The target is the DUF1659 domain-containing protein from Eubacterium.

Target sequence: MAYERQKLKNELKIYLNYGEEGGKIKKKLKTFGGLSTDEAIATPEAVVRTAKALGTLMDPIISDITNVMYYDNIETA

Starting binder sequence: MLSKKQKKKADKLVNTFITIKKEQGGNFKDSEVAKILMMSGYSVKELSGMSKKELLKVAEDVLEKNPDAMDDL

Predicted structure:
Amino acid sequence: MAYERQKLKNELKIYLNYGEEGGKIKKKLKTFGGLSTDEAIATPEAVVRTAKALGTLMDPIISDITNVMYYDNIETA
Amino acid sequence: MLSKKQKKKADKLVNTFITIKKEQGGNFKDSEVAKILMMSGYSVKELSGMSKKELLKVAEDVLEKNPDAMDDL
């Protein structure tokens, strides 16, 4: 009985700060698919540069940049 | 019939696509930028093989035909 974890997808999560509205900070999360699941490609530098490039298409200020690697857990034999 | 504003959007879209391609390799078919450019009918593989000048023409055509394409970014 064997089990393994396979990388399924890698998502970029960009947290955006829209400034104050009604005395509260308005924040929004944008999720972008398509980060490489190869960590030698999707390095921290590459992820941040990707997020900043996407940020040039958006008006709000980027507050945080994270990624989420999804795994498929498989019974192999 | 693109406005000056929409031409700037097309330039930003192309620059972002090129940067993401450089930083992430070939797995961009699920990105919002790739999805917008694919409204042209070109595949991600075809788009990835284009020069910046060719990509700009594609982006401008997409935005001319779909002026609200970037509203969800």

All structures and changes in binding described here come from computation, not from experiment.

What does K12D do in the binder's first helix? Predicted binding stays about the same. Lys12 only grazes the target's Thr56 and Leu57, as does Asp12, so the reversed charge seems to matter little at this edge of the interface. The starting design remains the baseline.

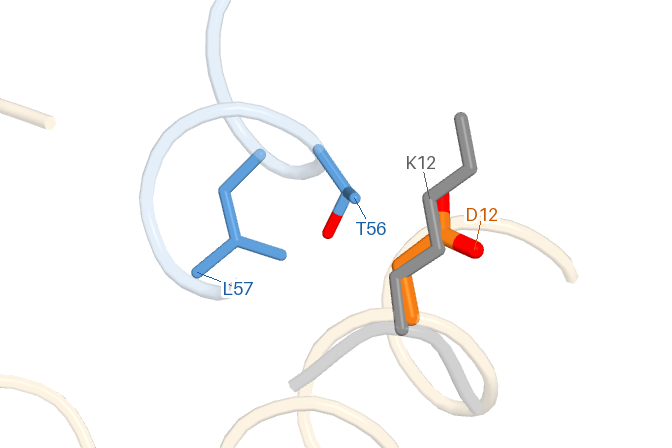
K12D near the target's Thr56 and Leu57, with the old side chain in gray, the new one in orange and target residues in blue. In every panel, a dashed line is a polar contact in that particular model; a bond that most other predictions lack is treated as absent in the text.

How does I20M/L73F fare, changing the first helix and the binder's tail? It is predicted to bind far better and becomes the baseline. Leu73 rests against the target's Leu57, whereas the larger Phe73 also reaches Phe32 and Met58, a hydrophobic patch suited to an aromatic ring. Met20 keeps Ile20's contact with the target's Thr50 but gives up Leu54. Elsewhere, the binder's Gln24 and Glu32 gain hydrogen bonds to the target backbone at Ala46 and Gly33, respectively, while its Thr16 loses one to Thr56. Neither mutation can be credited alone.

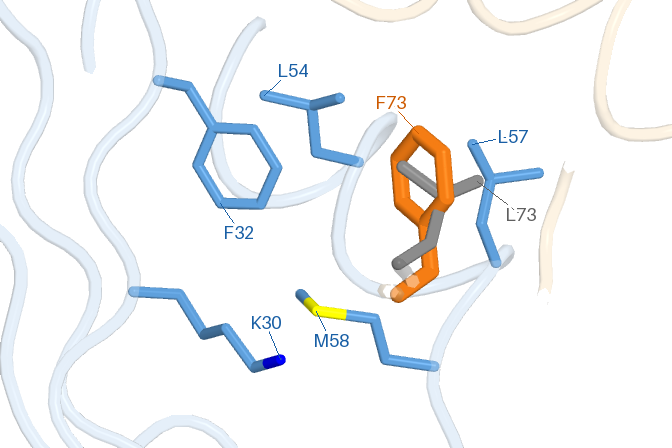
L73F with the target's Lys30, Phe32, Leu54, Leu57 and Met58.

What if K12D is paired with a second-helix mutation, as K12D/N27A? The modelled interface improves, and both mutations are carried forward. Asp12 still only brushes the target. Asn27 has no stable partner, but Ala27 settles against the target's Ser36, and the binder's Met20 adds contacts with Gly34 and Leu54. Since K12D alone is neutral in the first round, alanine is the likelier cause, perhaps because its methyl group fits closely against this target loop.

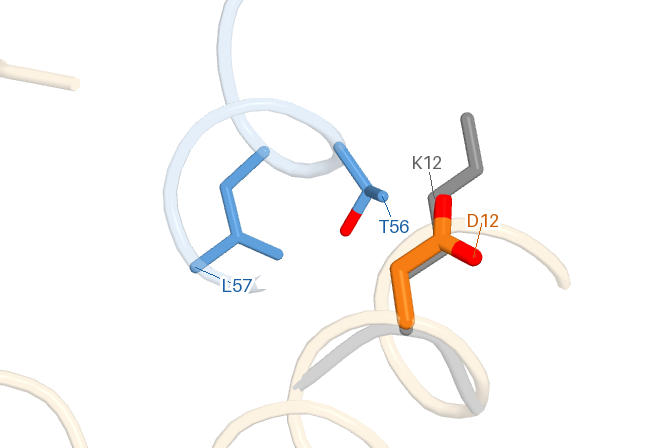
K12D beside the target's Thr56 and Leu57.

What comes of F28M, the next position along the second helix? It is expected to reduce affinity sharply. Phe28 merely skims the target's Gly34, while Met28 lies against Gly34, Leu35 and Thr50. In exchange, the binder's Met20 loses Gly34, its Glu32 loses the hydrogen bond to Gly33, and its Phe73 leaves Phe32. The local gain appears to disturb the fit elsewhere, and Phe28 stays.

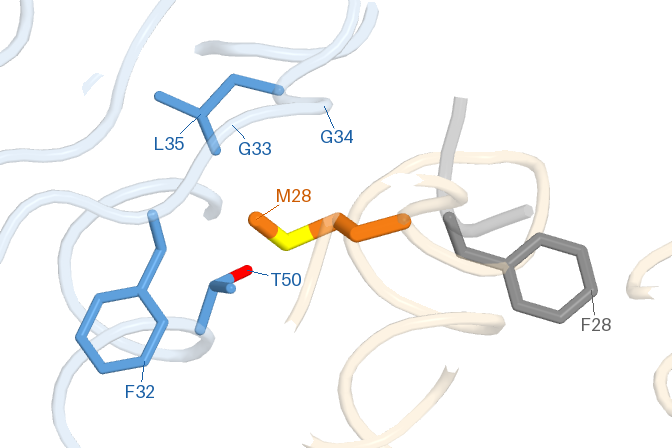
F28M with the target's Phe32, Gly33, Gly34, Leu35 and Thr50.

How does the binder respond to A27E? It underperforms the baseline by a wide margin in silico. Alanine's contact with the target's Ser36 gives way to a faint touch on Gly34. The binder's Met20 loses Gly34, its Gln24 loses the bond to Ala46, and its Lys22 ends up near the target's similarly charged Arg49. A long, charged side chain probably cannot sit where the methyl group does.

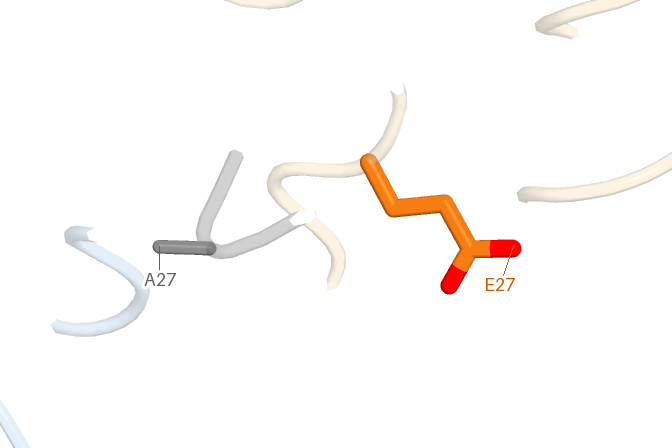
A27E, with the old binder laid onto the new pose and no target residue near enough to draw.

And lysines in the second and third helices, A27K/E32K? This pair is predicted to bind much worse. Lys27 leaves the target's Ser36 and hardly reaches Gly34. Glu32 lies against the target's Phe32 and bonds to the Gly33 backbone, whereas Lys32 finds no lasting partner. The binder also loses its links from Met20 to Gly34, Gln24 to Ala46 and Asp72 to Lys30. The pattern partly repeats A27E, though either lysine could contribute.

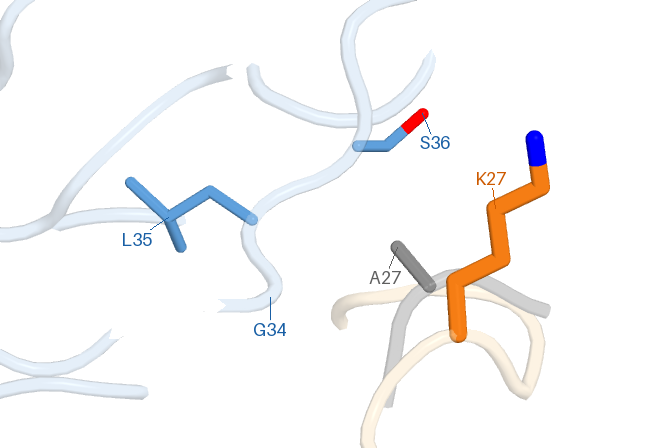
A27K near the target's Gly34, Leu35 and Ser36.

What happens with E23R/F28L, in the first and second helices? The modelled interface deteriorates severely, and the binder can no longer be placed reliably on the target. In the baseline, Glu23 touches the target's Ala46 and forms a salt bridge with Arg49, while Phe28 makes little contact. Arg23 would set one positive charge against another, a plausible cause, although Leu28 may share responsibility.

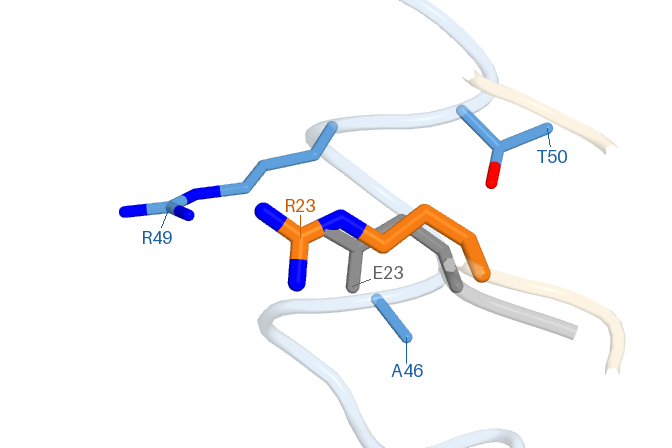
E23R with the target's Ala46, Arg49 and Thr50.

Where does G25T/F73L lead? A large drop in affinity is expected, and no dependable bound arrangement emerges. In the baseline, Gly25 sits in the loop after the first helix, just brushing the target's Ile41, and Phe73 covers the target's Phe32 and Leu57. Threonine could strain a turn that needs glycine's flexibility, and leucine offers less surface than phenylalanine, but this round cannot separate the two.

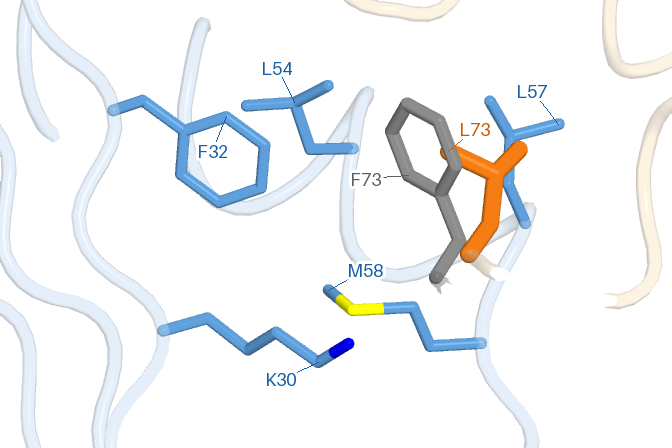
F73L among the target's Lys30, Phe32, Leu54, Leu57 and Met58.

What about D12K/F73L, which restores two starting residues? It performs about as well as the baseline in silico and is not adopted. Binder position 12 remains peripheral. Leu73 gives up the ring's contacts with the target's Phe32 and Leu57, while its backbone takes over the hydrogen bond to Lys30 from the binder's Asp72. Phe73 therefore looks dispensable here, which casts suspicion on G25T in the previous round.

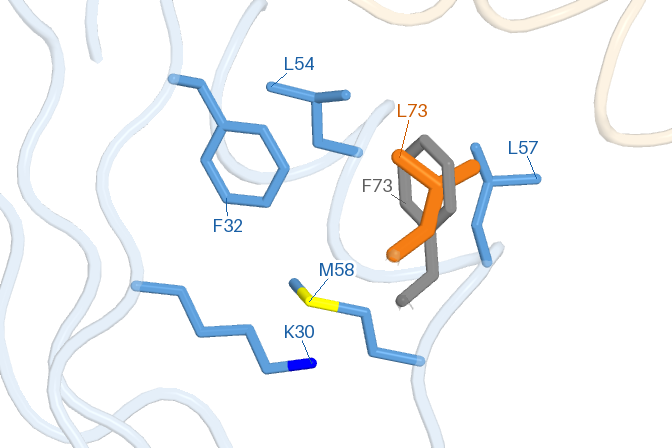
F73L shown with the target's Lys30, Phe32, Leu54, Leu57 and Met58.

How does A27N/S31K compare, altering the second helix and the loop after it? Predicted binding is far worse. Asn27 trades contact with the target's Ser36 for a glancing one with Gly34, and Lys31 loses serine's light touch on the target's Gly33 and Gly34. The binder's Met20 parts from Gly34, and its Gln24 and Glu32 lose their bonds to Ala46 and Gly33. This fits a preference for Ala27, without excluding an effect of Lys31.

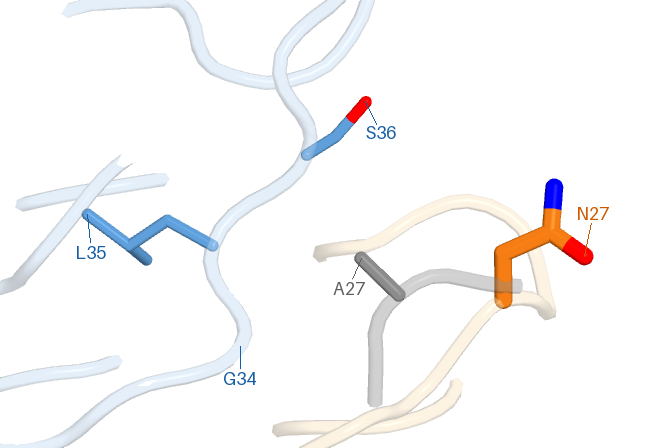
A27N beside the target's Gly34, Leu35 and Ser36.

What is the effect of Q24T, at the end of the first helix? It is expected to reduce affinity greatly. Gln24 nestles against the target's Gly34 and Leu35 and hydrogen-bonds to Thr50 and to the backbones of Ser36 and Ala46. With Thr24, no trustworthy complex is obtained. Threonine is polar too, but presumably too short to span these partners as glutamine's amide does.

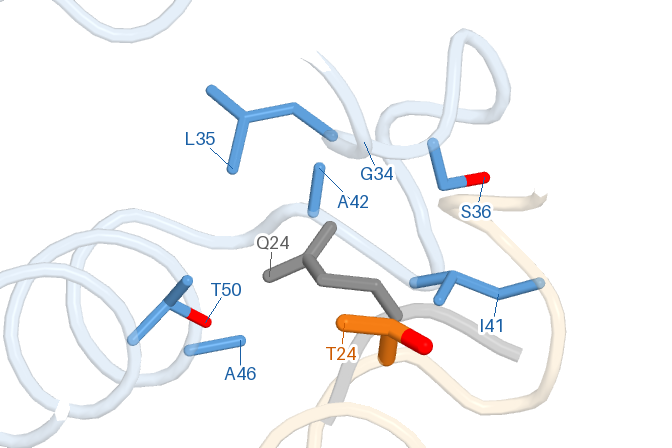
Q24T laid onto the earlier design's pose, with the target's Gly34, Leu35, Ser36, Ile41, Ala42, Ala46 and Thr50.

What follows from T19I/M20T, at neighbouring positions in the first helix? The variant falls far behind the baseline in silico. Ile19 meets the target's Ala53 just as Thr19 does, but Thr20 retains only Thr50, losing methionine's reach to Gly34 and Leu54. The binder's Phe28 now leans on the target's Gly34, Leu35 and Thr50, while its Ala27 leaves Ser36 and the bonds to the target's Ala46 and Gly33 disappear. As with F28M, more contact at position 28 accompanies a poorer result, possibly reflecting a shifted binder.

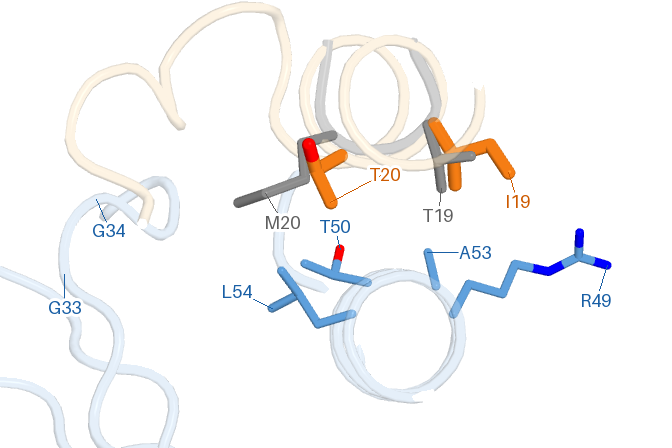
M20T and T19I with the target's Gly33, Gly34, Arg49, Thr50, Ala53 and Leu54.

How do the polar substitutions Q24S/D30N turn out? They are predicted to bind far worse, leaving the binder's placement uncertain. Asp30, in the second helix, has only marginal contact with the target's Gly33 and Gly34 in the baseline. Given the result for Q24T, the simpler inference is that serine also cannot reproduce glutamine's hydrogen bonds, although D30N is not tested alone.

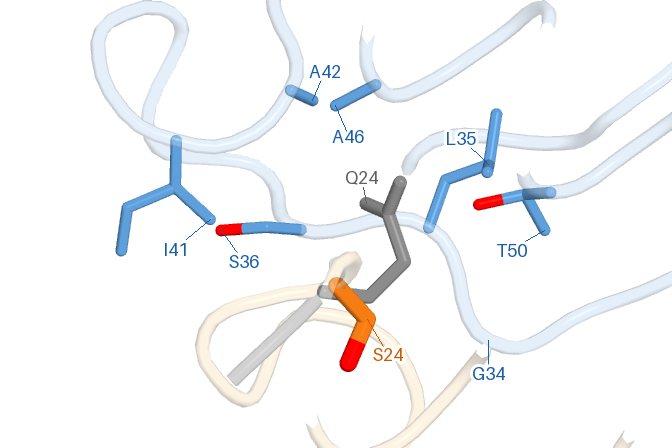
Q24S laid onto the earlier design's pose, with the target's Gly34, Leu35, Ser36, Ile41, Ala42, Ala46 and Thr50.

What does G26E do at the start of the second helix? It is expected to enhance affinity, and it joins the baseline. Neither Gly26 nor Glu26 makes lasting contact with the target, so the contacts do not explain the gain. Glutamate favors helices more than glycine and might steady the segment carrying Ala27, but that is conjecture.

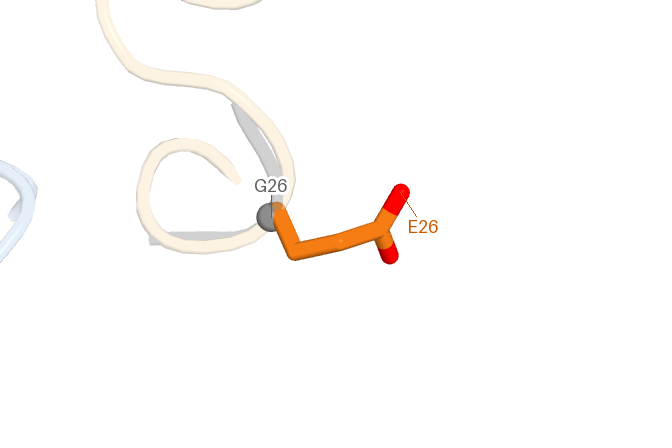
G26E, with no target residue close enough to be drawn.

What if an aromatic ring is introduced through Q24F? The modelled interface deteriorates drastically, with no reliable position for the binder. Phenylalanine's side chain cannot make glutamine's hydrogen bonds to the target's Ser36, Ala46 and Thr50. Together with the threonine and serine variants, this suggests that the site needs both reach and polarity.

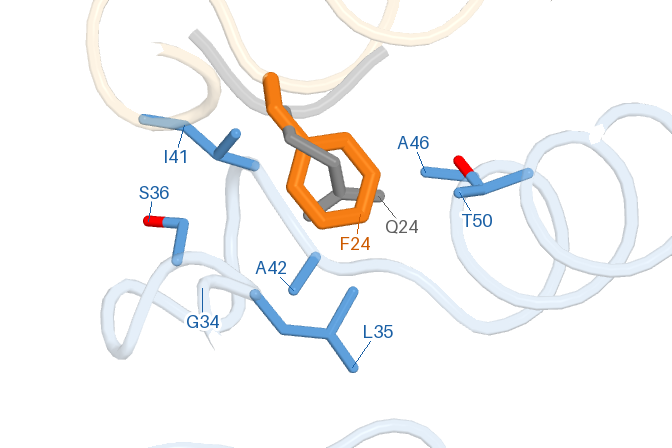
Q24F among the target's Gly34, Leu35, Ser36, Ile41, Ala42, Ala46 and Thr50.

How does the first helix take K9Y/D12V? Affinity is predicted to fall steeply. In the current baseline, Lys9 grazes the target's Leu57 and Asp12 now rests against Thr56. The variant yields no credible complex from which to read new contacts. Replacing these charges with more hydrophobic groups may disturb the helix or its orientation, but the cause is unresolved.

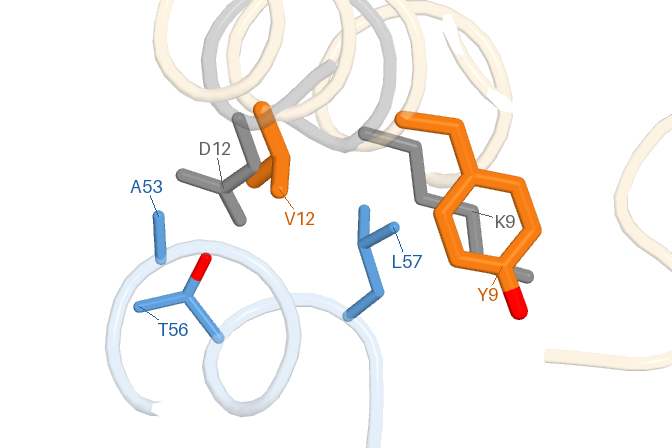
D12V and K9Y near the target's Ala53, Thr56 and Leu57.

And T16L/T19Y, further along the same helix? It underperforms badly in silico, and its binding arrangement cannot be settled. In the baseline, Thr16 hydrogen-bonds to the backbone of the target's Ala53 and fits against Ala53, Leu54 and Leu57, while Thr19 also touches Ala53. Leucine lacks the hydroxyl for that bond, and both larger side chains may crowd the target helix.

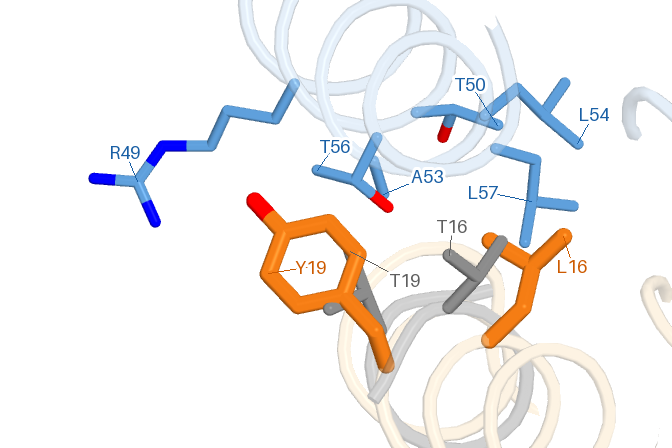
T16L and T19Y with the target's Arg49, Thr50, Ala53, Leu54, Thr56 and Leu57.

What results from D12I/D72E, in the first helix and the tail? The pair is predicted to bind worse. Ile12 keeps aspartate's contact with the target's Thr56 and adds Leu57, while Glu72 preserves the backbone hydrogen bond to the target's Lys30. These contacts do not account for the decline, and the baseline stands.

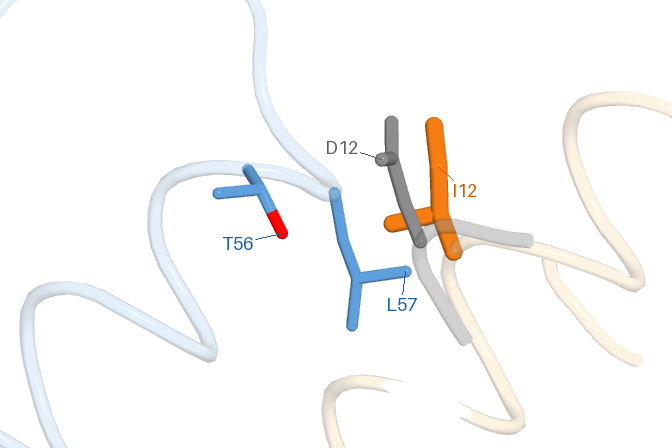
D12I beside the target's Thr56 and Leu57.

How does A27F/D72A fare? The modelled interface deteriorates greatly. Phe27 still touches the target's Ser36, but Ala72 loses the backbone hydrogen bond to the target's Lys30 and scarcely meets it. The binder's links from Met20 to Gly34, Gln24 to Ala46 and Glu32 to Gly33 also vanish. The ring may prop the binder away from the target loop, though the tail mutation could contribute.

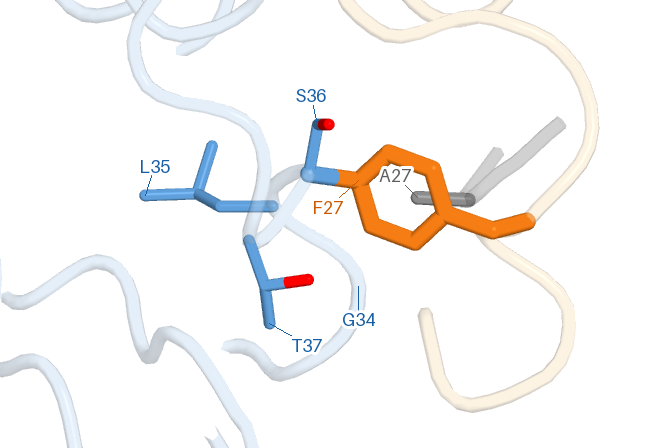
A27F with the target's Gly34, Leu35, Ser36 and Thr37.

The best design overall carries K12D/I20M/G26E/N27A/L73F. It is predicted to bind far better than the starting design, and its interface is modelled with confidence.

Final binder sequence: MLSKKQKKKADDLVNTFITMKKEQGEAFKDSEVAKILMMSGYSVKELSGMSKKELLKVAEDVLEKNPDAMDDF

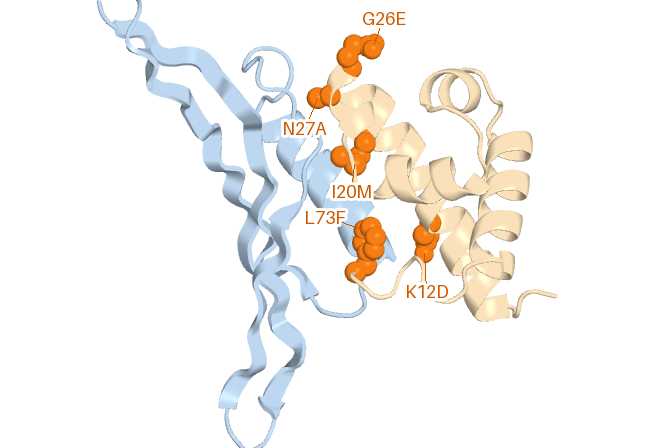
The whole final complex, with the target in pale blue, the binder in pale orange and side chains that differ from the start as orange spheres.

The predictions favor a binder whose first helix lies along the target helix from Ala46 to Leu57. On the binder, this means compact threonines at 16 and 19 facing the target's Ala53, a long hydrophobic side chain such as Met20 reaching Gly34, Thr50 and Leu54, and an acidic Glu23 opposite Arg49, although these preferences rest on paired mutations. The clearest requirements are the binder's Gln24, whose amide links the target's loop and helix, and a small Ala27 against the target's Ser36. Binder Glu26 is favored over glycine without steady contact of its own.

Around this core, the binder's Glu32 meets the target's Phe32 and Gly33, its tail backbone bonds to Lys30, and its Met70 and Phe73 cover the hydrophobic area around Leu57, with leucine tolerated at 73 in one pairing. The predictions disfavor replacing the binder's Gln24, enlarging Ala27, and probably substituting Gly25 or placing a positive charge opposite the target's Arg49. They also warn against pursuing extra contact at binder position 28 when it costs the surrounding packing and hydrogen bonds.